Scientist: The target is the SH3 domain of human SH3 domain-binding protein 4: SSLKFGKLLKTVVRQNKNHYLLEYKKGDGIALLSEERVRLRGQLWTKEWYIGYYQGRVGLVHTKNVLVVGR

The starting antibody Fv, numbered sequentially along each chain, is: VH: EVQLVQSGAEVKKPGSSVKVSCKASGGSSRFHADSWVRQAPGQGLEWMGVIVSILRYKNYAQKFQGRVTITADESTSTAYMELSSLRSEDTAVYYCARSSLLPGDGTGFAYWGQGTLVTVSS VL: NFMLTQPHSVSESPGKTVTISCTRSSGSIGDYAVQWYQQRPGSAPTTVIYDNSKRPSGVPDRFSGSIDSSSNSASLTISGLKTEDEADYYCQSSDGMFDYDVFGGGTKLTVL

Structure prediction before any mutation:
């Protein structure tokens, strides 16, 4: 399947090193491995994530921080 | 419906290594996490670690850090757990267990393999 | 790191109700989902409760789960006990998204 793309709406820098959570800069582009949203264990409440590829890393980006292109 | 089928029982000498496989069938979603859980005879369940292949992420329980390696081969839908420097107290049934990352699914271990008995004896 | 503490054993008569507790030693019970697994001798565990209180398809509604923030604990309640409910029961929770999963020590349920 083809990659989808998005525009990042916020800058995120993380104090705790969590290797699967992406750090990124507002305005940059991001490739999404799928438009499928994922929910992780221990996050029963509100956050959903895309799995993205950004600056050579695969990781999670909060869905609210991404404007998906072509929608 | 996902089915997890594990490799067969093994008898090992102290100091050696064992590698247990867990092959998934019946599911097509890439959005899953595979954990390994062991159970010594007469004892409870003990979580060993997890691999989330789509995130290129692994984590191990501190007790097993340095001795356990969890890997996956997406082309064969198979996860592996290797435990090195075996001791008699590593005698246990080893289970693979799968959870989903999808919002419509629960967060627990929804699918379990049948278990693999590893016996470590001189 | 945290622990989940369960009673070692509980027993009750057919038709009655039993509650199995699961107390979390640190962090809040409400921050991460609690699962309950049933294990019969010689078999792999199976889920009876997930995400605190939900039942998988095929699990009868006499199995219920709850959490209690004041005691920092979860409970599995089995009403209308049947002899086939005799098994070991484990609670499970986590401390982070994938960072660490913990099982309780297990509870042997005897149906007399």
């Amino acid at each position: 399947s083809s990659l989808k793309f998005g525009k990042l709406l916020k800058t995120v820098v993380r104090q705790n090193k969590n290797h699967y959570l992406l750090e990124y800069k507002k305005g940059d582009g991001i490739a999404l491995l799928s438009e499928e949203r994922v929910r992780l264990r221990g996050q029963l409440w509100t956050k959903e994530w895309y799995i993205g590829y950004y600056q050579g890393r695969v990781g999670l980006v909060h869905t609210k921080n991404v404007l998906v292109v072509g929608r | 419906e996902v089915q997890l089928v594990q490799s067969g029982a093994e008898v090992k000498k102290p100091g050696s290594s064992v590698k247990v496989s867990c092959k998934a069938s019946g599911g097509s979603s890439r959005f899953h996490a595979d954990s390994w859980v062991r159970q010594a005879p007469g004892q409870g369940l003990e979580w060993m670690g997890v691999i989330v292949s789509i995130l290129r992420y692994k984590n191990y329980a501190q007790k097993f850090q340095g001795r356990v390696t969890i890997t996956a081969d997406e082309s064969t839908s198979t996860a592996y757990m290797e435990l090195s420097s075996l001791r008699s107290e590593d005698t246990a049934v080893y289970y693979c267990a799968r959870s989903s990352l999808l919002p419509g699914d629960g967060t627990g271990f929804a699918y379990w393999g049948q278990g693999t008995l590893v016996t470590v004896s001189s | 790191n945290f622990m989940l503490t369960q009673p070692h054993s509980v027993s009750e008569s057919p038709g009655k109700t039993v509650t199995i507790s699961c107390t979390r030693s640190s962090g809040s019970i409400g921050d991460y989902a609690v699962q309950w697994y049933q294990q019969r001798p010689g078999s792999a565990p199976t889920t009876v409760i997930y995400d605190n209180s939900k039942r998988p398809s095929g699990v009868p509604d006499r199995f219920s789960g709850s959490i209690d923030s004041s005691s920092n604990s979860a409970s599995l309640t089995i009403s209308g006990l049947k002899t086939e409910d005799e098994a070991d029961y484990y609670c499970q929770s986590s401390d982070g998204m994938f960072d660490y999963d913990v099982f309780g020590g297990g509870t042997k349920l005897t149906v007399l």

All structures and binding outcomes here are computed, with no experiment behind them.

Is it true that light-chain Y32Q makes the antibody bind more poorly?

Colleague: No, predicted binding is slightly stronger, so this becomes the working design. In CDR-L1, Tyr32 only grazes target Gly42, while glutamine also brushes Gln43. Light-chain Asp51 loses its salt bridge to target Arg39, so the contacts do not readily explain the gain.

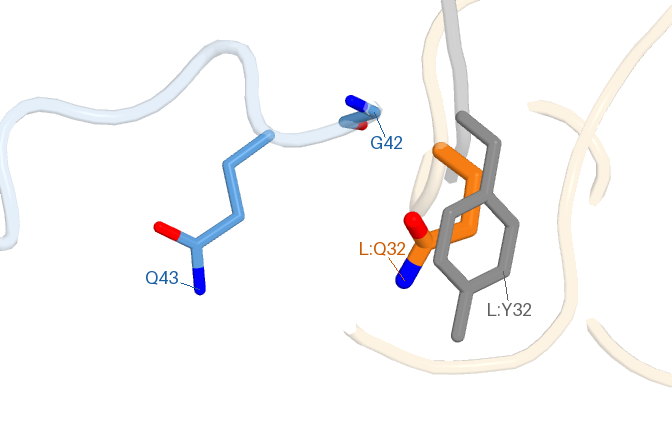
Light-chain Y32Q is shown with the old side chain gray, the new one orange, and target Gly42 and Gln43 blue. Dashes in these pictures mark polar contacts in a single prediction; the text counts only contacts that most of the models share.

Scientist: Would heavy-chain L102R with light-chain Q32Y keep, gain or lose binding?

Colleague: It is expected to lose binding, so neither change is kept. In CDR-H3, Arg102 replaces leucine's packing against target Glu36 with a salt bridge, and the restored tyrosine lies against target Gly42 and Gln43. These contacts look reasonable, and undoing the earlier gain is only a possible explanation.

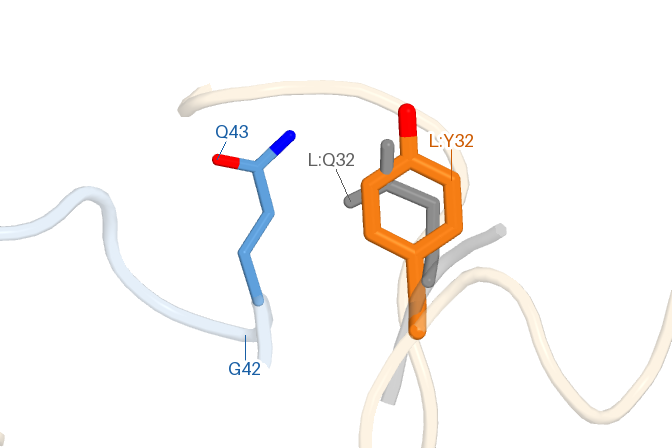
Light-chain Q32Y appears beside target Gly42 and Gln43.

Scientist: Say whether heavy-chain V52I plus L102R hurts or helps.

Colleague: It helps slightly in the prediction, and both join the working design. In CDR-H2, Val52 has no lasting contact, whereas the larger isoleucine reaches target Arg41. Heavy-chain Arg102 again pairs with the oppositely charged target Glu36, and heavy-chain Leu55 gains target Tyr20. Neither change can take sole credit.

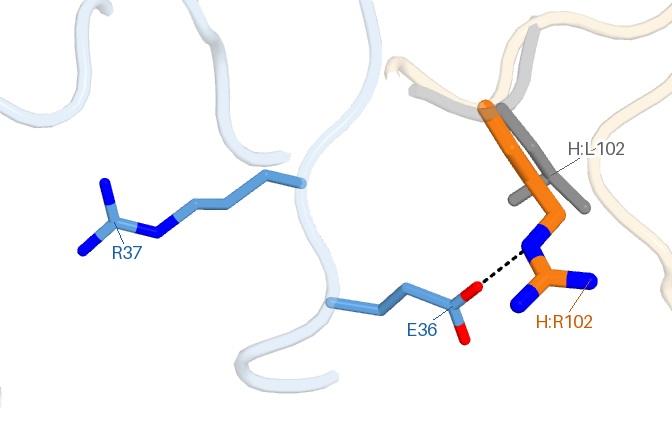
Heavy-chain L102R is drawn with target Glu36 and Arg37.

Scientist: Suppose I introduce heavy-chain D105Q and light-chain D101Y. What happens?

Colleague: Predicted binding falls sharply, and the working design stands. Heavy-chain residue 105 keeps its backbone hydrogen bond to target Arg39. In CDR-L3, tyrosine hydrogen-bonds and packs with target Arg41 but forfeits aspartate's salt bridge. Removing negative charges near these arginines may be the cost, though CDR-H2 also loses packing on the target's strands.

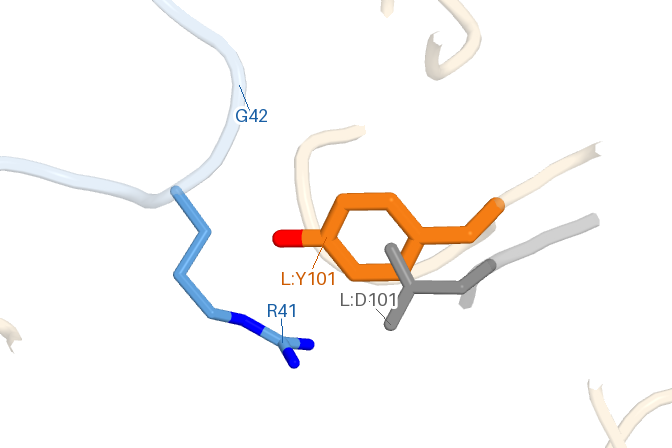
Light-chain D101Y sits beside target Arg41 and Gly42.

Scientist: Does the candidate with heavy-chain Y57L and light-chain Q32S bind more poorly than the working design?

Colleague: Yes, far more poorly as modelled, so it is dropped. Tyr57 in CDR-H2 spans target His19 and Tyr20, while leucine holds only Tyr20. Serine, like glutamine before it, merely skims the target's Gly42 loop. The antibody shifts and loses contacts with target Ile51, Val58 and Arg39. The broad aromatic ring may help seat it, but either change could be responsible.

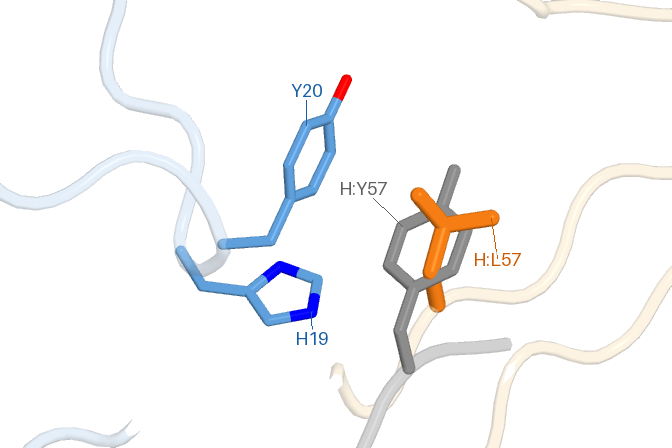
Heavy-chain Y57L is shown with target His19 and Tyr20.

Scientist: Is heavy-chain L101I expected to keep, gain or lose binding?

Colleague: It is expected to keep it, and without a gain Leu101 stays. Both isomers pack against target Val38 and bond backbone to backbone with Arg39, although isoleucine loses Arg41. This CDR-H3 position appears to tolerate either hydrophobic shape.

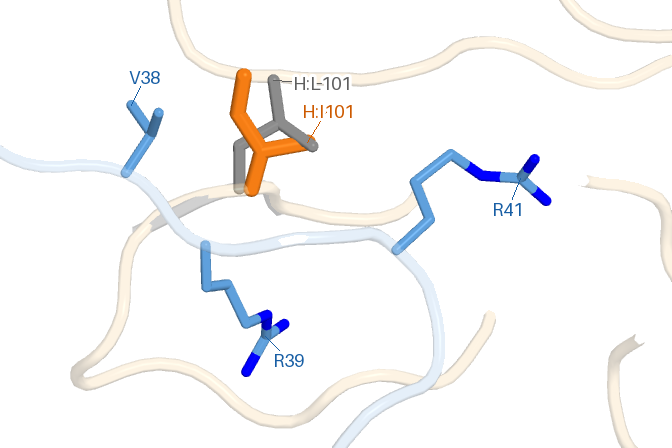
Heavy-chain L101I appears with target Val38, Arg39 and Arg41.

Scientist: Does heavy-chain P103V with light-chain Q32Y hurt or help?

Colleague: Neither, by prediction, so the working design is unchanged. Valine retains proline's packing with target Arg37, Val38 and Glu48 and adds Arg39. It also forms a backbone hydrogen bond with Arg37, plausibly through the amide hydrogen that proline lacks. The tyrosine rests on target Gln43. Lost packing on target Val58 and Gly42 may offset these additions.

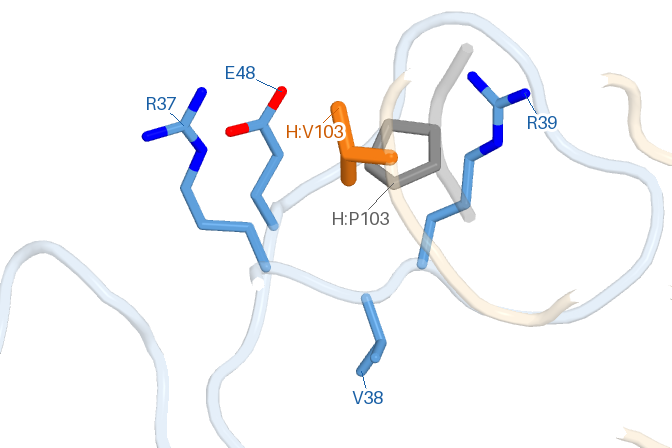
Heavy-chain P103V is drawn among target Arg37, Val38, Arg39 and Glu48.

Scientist: What happens if I introduce heavy-chain D105E and light-chain Q32Y?

Colleague: Computed binding decreases, and both are set aside. Glutamate preserves the charge and the backbone bond to target Arg39, and tyrosine again meets Gln43. However, heavy-chain Pro103 loses target Glu48, and light-chain Ala33 loses target Leu44. The longer acid may unsettle CDR-H3, but its effect cannot be separated from the tyrosine's.

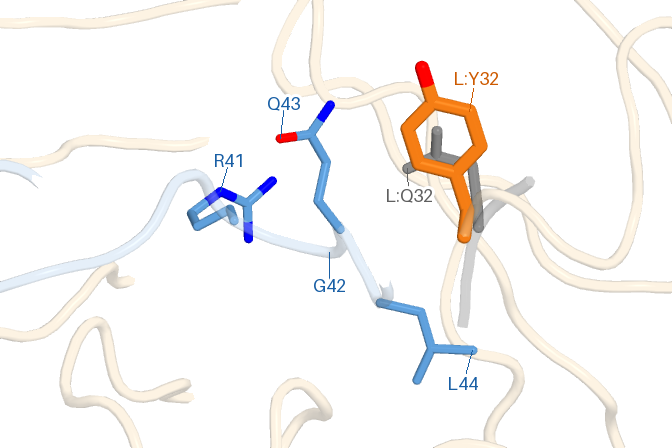
Light-chain Q32Y lies near target Arg41, Gly42, Gln43 and Leu44.

Scientist: Is it true that heavy-chain K58I weakens binding?

Colleague: Yes, that is the prediction, so lysine stays. Neither residue contacts the target consistently, which suggests an indirect effect through CDR-H2. Nearby, heavy-chain Leu55 loses target Tyr20 and Gly59, and heavy-chain Tyr57 loses target His19. New contacts from other loops apparently do not compensate.

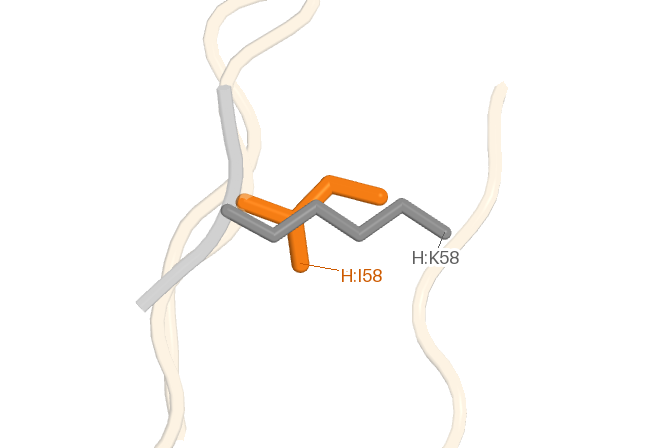
Heavy-chain K58I is shown with no target residue close enough to draw.

Scientist: Should light-chain S94T with Y100T keep, gain or lose binding?

Colleague: It is predicted to gain, and both enter the working design. These CDR-L3 positions only brush the target before and after: residue 94 touches target Gly42 and now Arg41, and residue 100 stays by Arg41. Heavy-chain Ile52 gains target Tyr20, while heavy-chain Arg102 loses its salt bridge. The contacts leave the gain unexplained, though the branched threonines might favor a better loop shape.

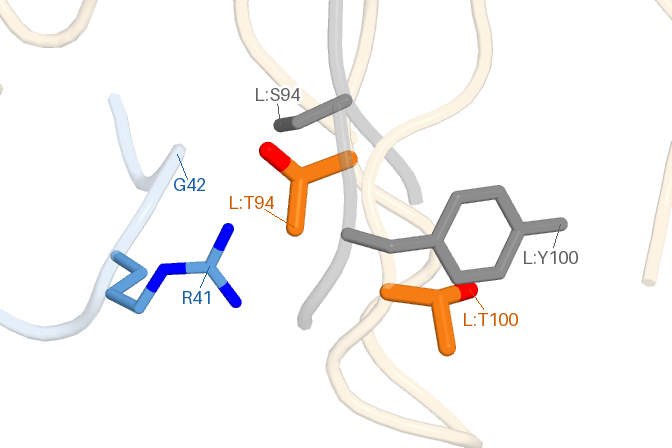
Light-chain S94T and Y100T appear with target Arg41 and Gly42.

Scientist: Say whether heavy-chain P103D hurts or helps.

Colleague: It hurts predicted binding, so proline remains. Aspartate keeps target Arg37, adds a backbone bond to it, touches Thr46 and hydrogen-bonds to the Lys47 backbone. But it gives up packing on target Val38 and Glu48. A carboxylate probably suits that hydrophobic and acidic pair poorly.

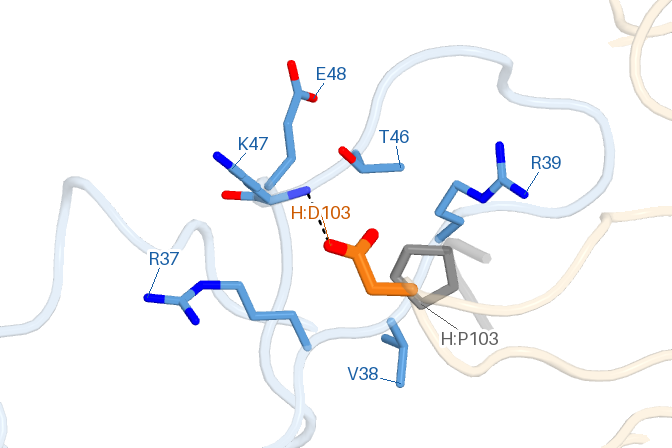
Heavy-chain P103D is shown with target Arg37, Val38, Thr46, Lys47 and Glu48.

Scientist: Suppose I combine heavy-chain F31K and Y57L. What happens?

Colleague: Modelled binding decreases, and neither is carried forward. In CDR-H1, Phe31 lies against target Glu36, Val38 and Ile51. Lysine adds a salt bridge to Glu36 but loses Ile51. Heavy-chain Leu57 holds both target His19 and Tyr20 this time. Losing either aromatic ring could reduce the buried nonpolar surface.

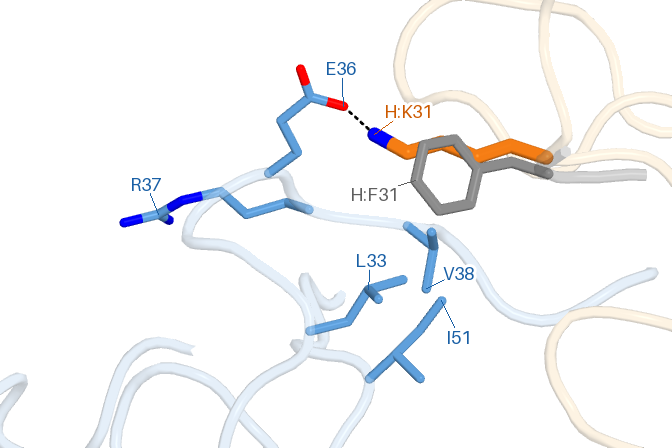
Heavy-chain F31K is drawn with target Leu33, Glu36, Val38 and Ile51.

Scientist: Does heavy-chain F31K with heavy-chain A33D bind more poorly than the working design?

Colleague: Yes, according to the prediction, so it is discarded. Lysine again trades target Ile51 for a salt bridge with Glu36. Aspartate forms another with target Arg41, which alanine hardly reaches. Meanwhile CDR-H3 loses packing on target Val38 and Glu48 and a backbone bond to Arg39. The new charge pairs seem insufficient to repay these losses.

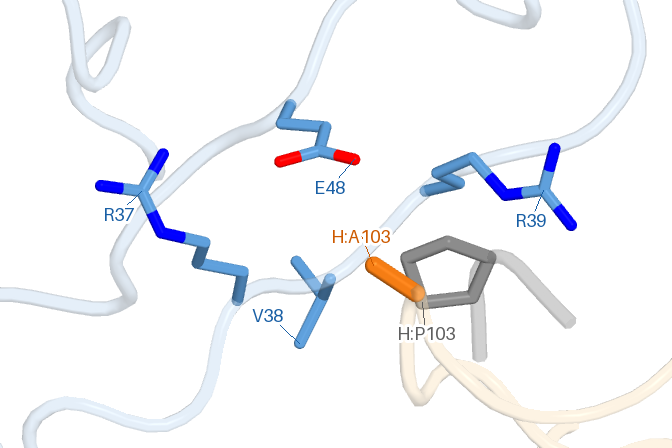
Heavy-chain P103A is shown with target Arg37, Val38, Arg39 and Glu48.

Scientist: Is heavy-chain P103A with light-chain A33D expected to keep, gain or lose binding? It comes just before that last candidate in the series, from the same working design.

Colleague: It is expected to lose binding and is not kept. Alanine retains proline's packing partners and adds backbone bonds to target Arg37 and Arg39. Light-chain Asp33 meets target Trp45, giving up alanine's backbone bond with Gly42 and packing on Leu44, and the antibody shifts. A charge may fit poorly there, though neither change is isolated.

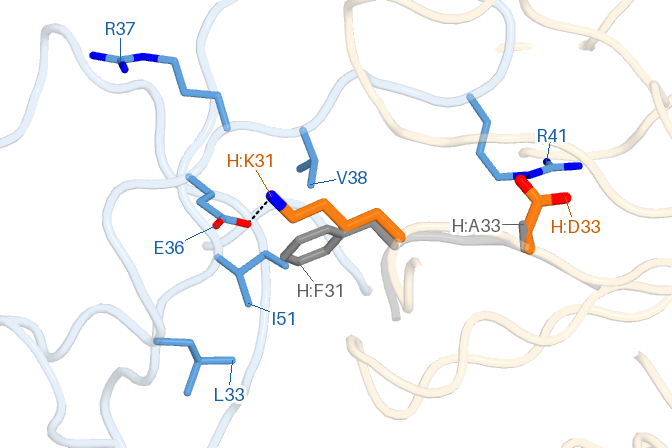
Heavy-chain F31K and A33D appear with target Glu36, Val38, Arg41 and Ile51.

Scientist: Which design is best overall?

Colleague: The one carrying heavy-chain V52I and L102R with light-chain Y32Q, S94T and Y100T. Its interface is confidently modelled, and it is predicted to bind far better than the start: VH: EVQLVQSGAEVKKPGSSVKVSCKASGGSSRFHADSWVRQAPGQGLEWMGVIISILRYKNYAQKFQGRVTITADESTSTAYMELSSLRSEDTAVYYCARSSLRPGDGTGFAYWGQGTLVTVSS VL: NFMLTQPHSVSESPGKTVTISCTRSSGSIGDQAVQWYQQRPGSAPTTVIYDNSKRPSGVPDRFSGSIDSSSNSASLTISGLKTEDEADYYCQSTDGMFDTDVFGGGTKLTVL

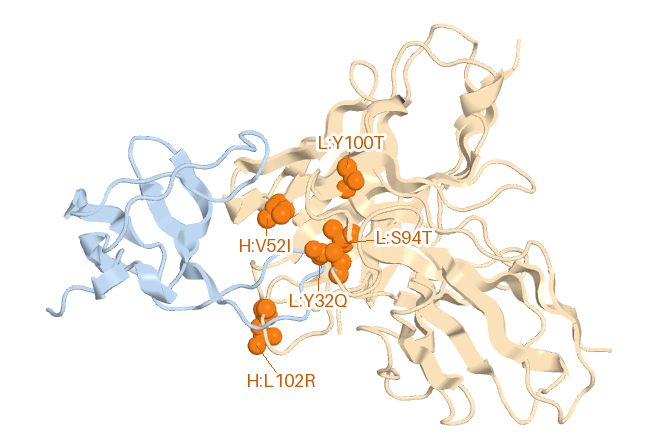
The final complex shows the target pale blue, the antibody pale orange and the changed side chains as orange spheres.

Scientist: What does this target want from a binder?

Colleague: The predictions favor hydrophobic heavy-chain residues: aromatics at 31 and 57, and Ile52, Ile54 and Leu55 around target Tyr20 and Ile51. Nonpolar heavy-chain residues 101 and 103 cover target Val38, while the CDR-H3 backbone bonds to Arg39. On the light chain, they favor Asp99 and Asp101 against target Arg41, a small Ala33 beside target Leu44, and the threonine pair at 94 and 100. They argue against trading packing for extra salt bridges, putting an acid at heavy-chain 103, or assuming that a residue without contacts, such as heavy-chain Lys58, is free to change.